Designing a nanobody against ferrous iron transport protein A

The target is ferrous iron transport protein A from Chloroflexota: MPHETRRSRLSRESAPQNENPSEQLLPLSELESGQQATFVELRGGWGMKGRITSLGFTPGVSILMIQNYGWGPLIVEVRGTRVALGRHEANRILVQRSPS

The starting nanobody, numbered sequentially along its chain: QVQLVESGGGLVQAGDSLRLSCAASGRTSGVPTYAWFRQAPGKEREFVAAIFLGIGLTYYADSVRGRFTISKDNAKNTVNLRMNSLKSEDTAIYYCAAVSLTPISRGSRLKPKYYWGQGTQVTVSS

All structures and binding effects here are computational predictions, not experimental measurements.

We begin with the binder replacements T33V/R109W. T33 in CDR1 hydrogen-bonds to target Q67 and Y69, while R109 in CDR3 forms a salt bridge with target E32 and rests against Q35. From what the model says, the pair likely diminishes binding, so the starting design stays. Both new side chains still touch the target, but the hydrogen bonds and salt bridge are gone. Losing these polar links may be the cost, though we cannot apportion it.

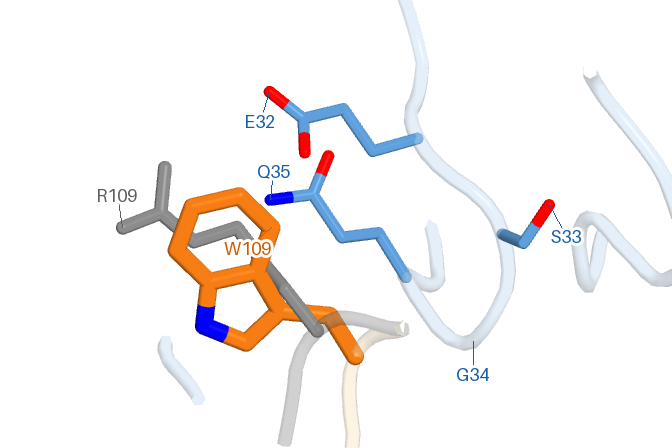
R109W beside target E32 to Q35, with the old side chain gray, the new one orange and target residues blue. Each close-up shows one of several predicted models, with close polar atoms joined by dashes; only those that persist from model to model count as bonds in the text.

Consider Y114V, in CDR3, where the tyrosine hydrogen-bonds to target W71. Predicted affinity is greatly lowered, and the model finds no reliable placement for the binder. Valine has neither the reach nor the hydroxyl of tyrosine, which suggests that this link helps anchor the complex.

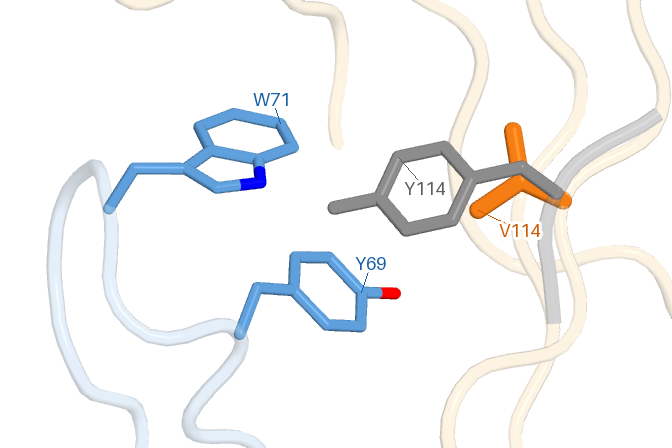
Y114V near target Y69 and W71, with the variant laid onto the earlier pose.

The variant V99Y/P112W changes two CDR3 residues that both lie against target Y69. Modelled engagement of the target wanes sharply, and no dependable complex emerges. Two large rings may overcrowd the space around that tyrosine, although either alone could be responsible.

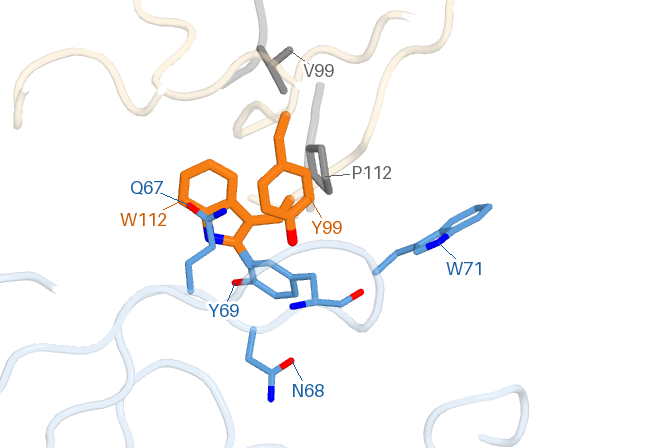
V99Y/P112W with target Q67, N68, Y69 and W71.

T33D/F52N alters the threonine bonded to target Q67 and Y69, along with a CDR2 phenylalanine that contacts Q67, Y69 and P73. In this variant, predicted binding is weaker than in the best design so far. Binder D33 keeps a hydrogen bond to target Y69 and binder N52 makes one to Q67, but the ring's packing disappears, and binder L57 leaves target P73. The polar bond probably cannot repay the lost nonpolar contact.

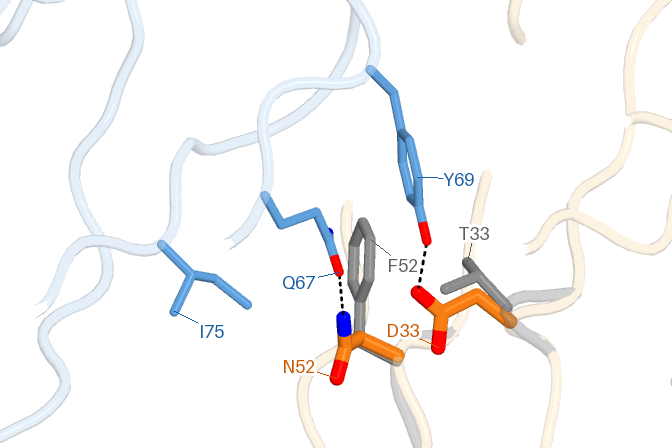
T33D/F52N near target Q67, Y69 and I75, with the old binder laid onto the new pose.

Next is Y59S/V99F. Y59 in CDR2 lies over target G72 and P73, and binder V99 touches target Y69. Checked in the model, this looks like a large downgrade, with no trustworthy binding arrangement. Removing one ring may uncover the target loop while adding the other crowds Y69, but the effects are not separated.

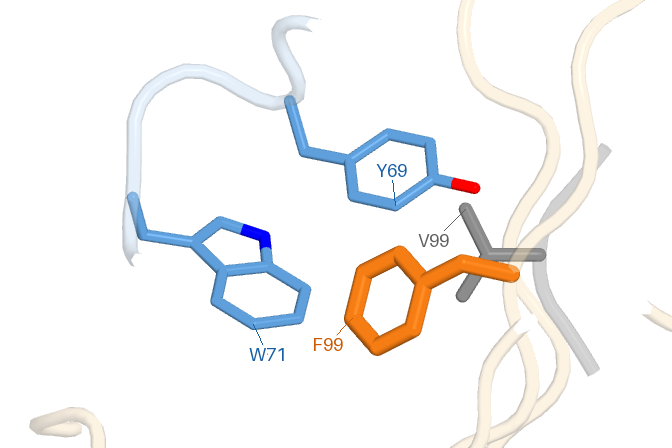
V99F beside target Y69 and W71.

L110I changes a CDR3 leucine that nestles against target S33 and G34 and makes a backbone-to-backbone hydrogen bond with S33. The model says this likely diminishes binding. The binder shifts, losing that bond and the G34 contact, and binder T33 and F52 both let go of target Q67. Isoleucine branches right next to the backbone, which may disturb the local pairing of the chains.

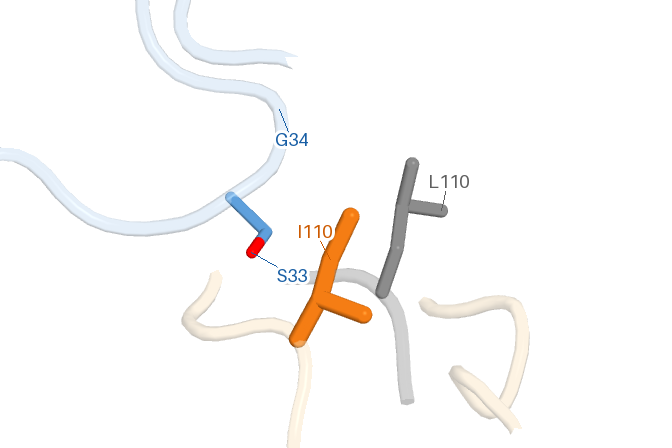
L110I with target S33 and G34.

Consider V99I/P103R, both in CDR3. V99 touches target Y69, whereas P103 has no lasting contact. Predicted affinity is raised, and this becomes the best design so far. Binder I99 reaches target W71 as well as Y69, while R103 makes no consistent contact. One extra carbon plausibly fills space between the aromatic rings, though an indirect contribution from R103 remains possible.

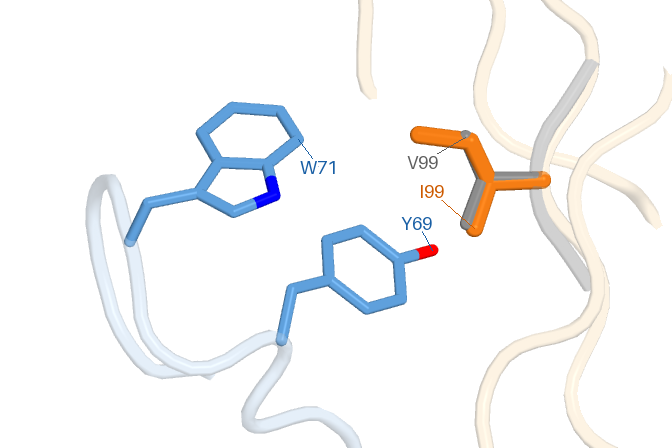
V99I near target Y69 and W71, with the old binder laid onto the new pose.

On that background comes I99P/R109Q. Binder I99 contacts target Y69 and W71, and binder R109 now just leans on target Q35. Computed engagement falls steeply, and the binder cannot be placed with confidence. Proline shortens the side chain and constrains the backbone, so it may distort CDR3, but the glutamine cannot be excluded as a cause.

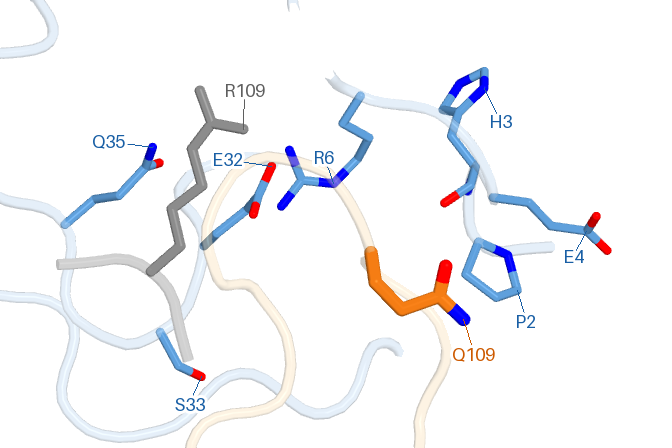
R109Q near target E32, S33 and Q35, with the variant laid onto the earlier pose.

In S108Q/R109E, the CDR3 serine being replaced hydrogen-bonds to the backbone of target G34, and the arginine contacts target Q35. Predicted binding is about as strong as in the best design so far, which we keep. Binder Q108 only grazes the target, and E109 puts a negative charge near target E32. However, binder K111 gains a salt bridge to E32, perhaps compensating. Arginine at 109 thus appears dispensable.

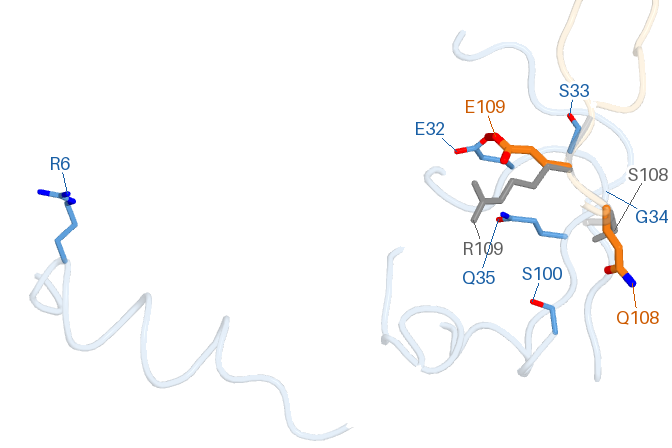
S108Q/R109E beside target E32 to Q35.

F52I/L57M changes two CDR2 residues that contact target P73, with F52 also reaching target I75. In the model, this looks like a downgrade. Both new residues retain P73, but position 52 loses I75. As with asparagine earlier, the smaller side chain seems to cover less than phenylalanine, although neither replacement was tried alone.

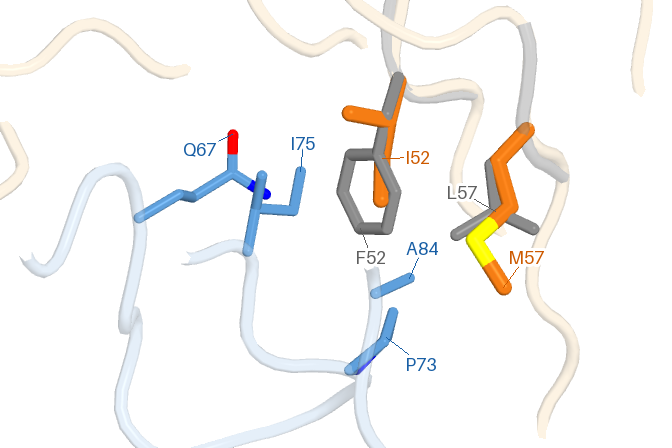
F52I/L57M near target Q67, P73, I75 and A84, with the old binder laid onto the new pose.

P32D/T102V replaces a CDR1 proline and a CDR3 threonine, neither in regular contact with the target. From what the model says, the pair likely enhances binding, and both are carried forward. Binder D32 merely brushes target Y69, and V102 makes no stable contact. The contacts do not explain the gain.

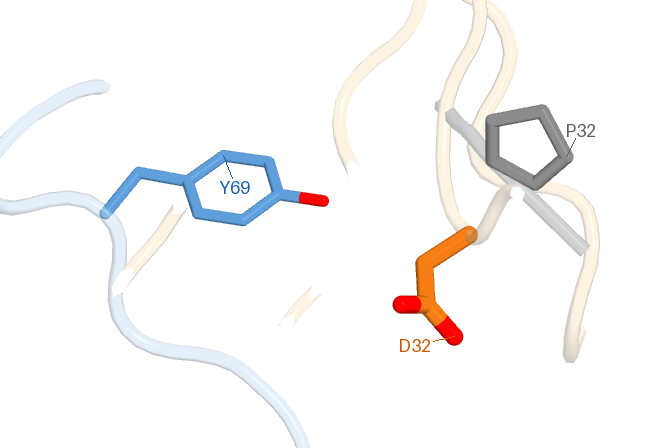
P32D near target Y69.

Consider S108N/L110F. Binder S108 now lightly touches target S33, G34 and Q35, while binder L110 has its backbone bond to S33 and lies against S33 and G34. Predicted affinity is essentially neither raised nor lowered, so the pair is not adopted. Both positions keep their contacts, although binder T33 loses its bond to target Q67 and binder F52 leaves target I75. Phenylalanine, like leucine, branches farther from the backbone than isoleucine, which may be why the backbone bond survives.

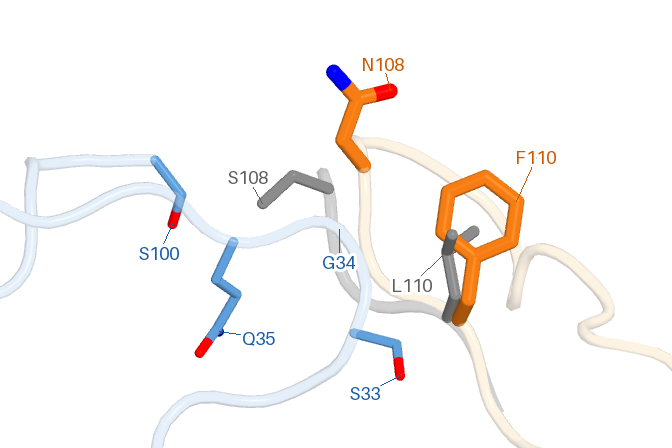
S108N/L110F with target S33, G34 and Q35.

Y114W returns to the binder tyrosine that hydrogen-bonds to target W71. Modelled engagement wanes. The new tryptophan lies against W71 but makes no hydrogen bond. Taken with the larger predicted loss for valine, this suggests that aromatic bulk helps here but cannot fully stand in for the hydroxyl.

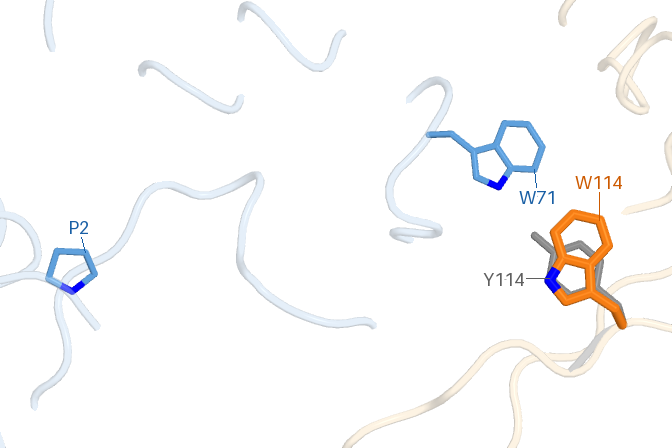
Y114W with target P2 and W71.

Y59G removes the binder ring that covers target G72 and P73. In this variant, predicted binding is weaker than in the best design so far. Glycine scarcely reaches P73. Aromatic rings stack well against proline and exposed backbone, so the lost cover is the likely reason.

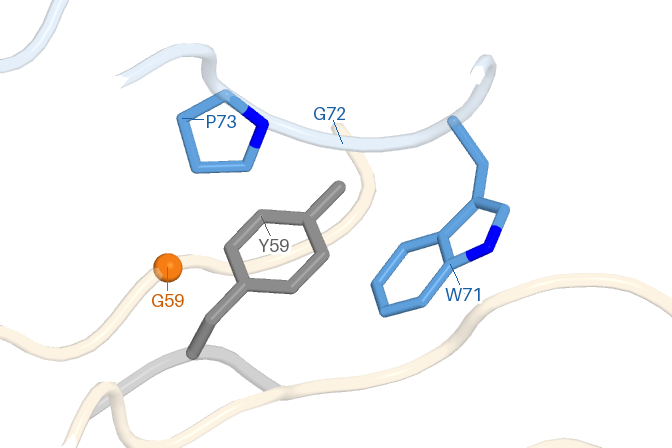
Y59G beside target W71, G72 and P73.

P112F replaces the binder proline that sits against target Y69. Checked computationally, it looks like a large downgrade, and no convincing complex forms. The site probably needs proline's compactness or its backbone constraint. This also means P112W alone might account for the earlier V99Y/P112W result.

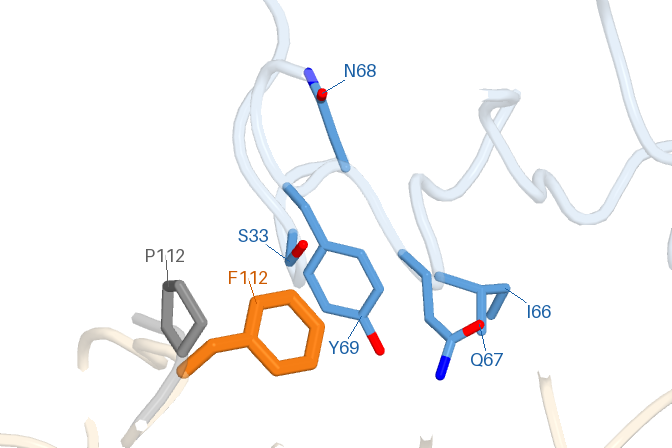
P112F near target S33 and I66 to Y69.

G54A changes a CDR2 glycine that has no persistent contact with the target. The model says it likely enhances binding, and it is kept. The backbone of binder A54 now hydrogen-bonds to target R82. A methyl group cannot make that bond itself, so alanine may instead steady the loop in a suitable shape.

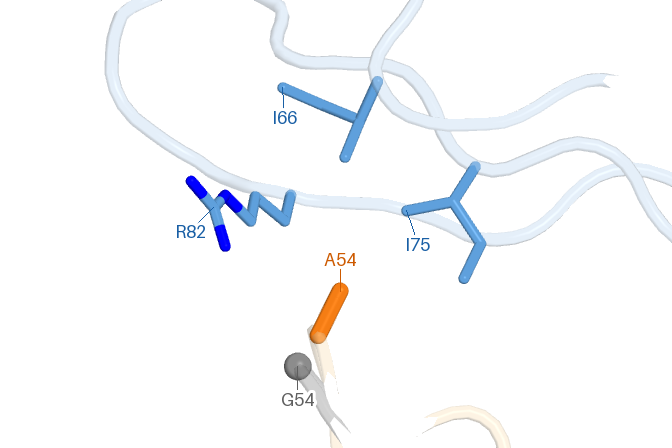
G54A with target I66, I75 and R82.

The best design overall carries P32D/G54A/V99I/T102V/P103R. It has a confidently modelled interface and is predicted to bind far better than the start.

Its sequence is: QVQLVESGGGLVQAGDSLRLSCAASGRTSGVDTYAWFRQAPGKEREFVAAIFLAIGLTYYADSVRGRFTISKDNAKNTVNLRMNSLKSEDTAIYYCAAISLVRISRGSRLKPKYYWGQGTQVTVSS

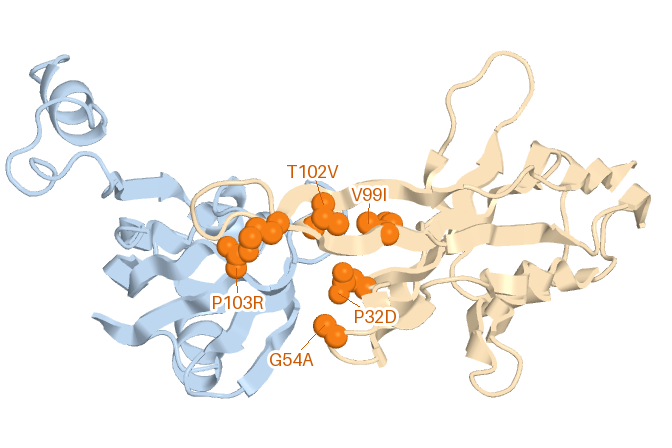
The whole final complex, with the target pale blue, the binder pale orange and side chains that differ from the start as orange spheres.

The predictions favor a binder that closely surrounds the target's loop residues Y69 and W71. That means a medium aliphatic side chain such as isoleucine at binder position 99, proline at 112 and a hydrogen-bonding tyrosine at 114, supported by framework F37 and F47 against target W71 and binder L101 against target Y69. Threonine at binder 33 supplies hydrogen bonds to target Q67 and Y69. In CDR2, the predictions favor aromatic rings at 52 and 59 over target P73 and its neighbors, and alanine at 54, whose backbone meets target R82.

Along target E32 to Q35, the backbone bond from binder 110 to target S33 seems to matter more than the side chains at 108 and 109. Leucine or phenylalanine preserves it, and binder R109 or K111 can answer the charge of target E32. The predictions argue against isoleucine at binder 110, a large ring at 112, and replacing the tyrosines at 59 or 114. Less firmly, since these changes came in pairs, they also disfavor aromatic rings or proline at 99, replacing T33, and shrinking F52.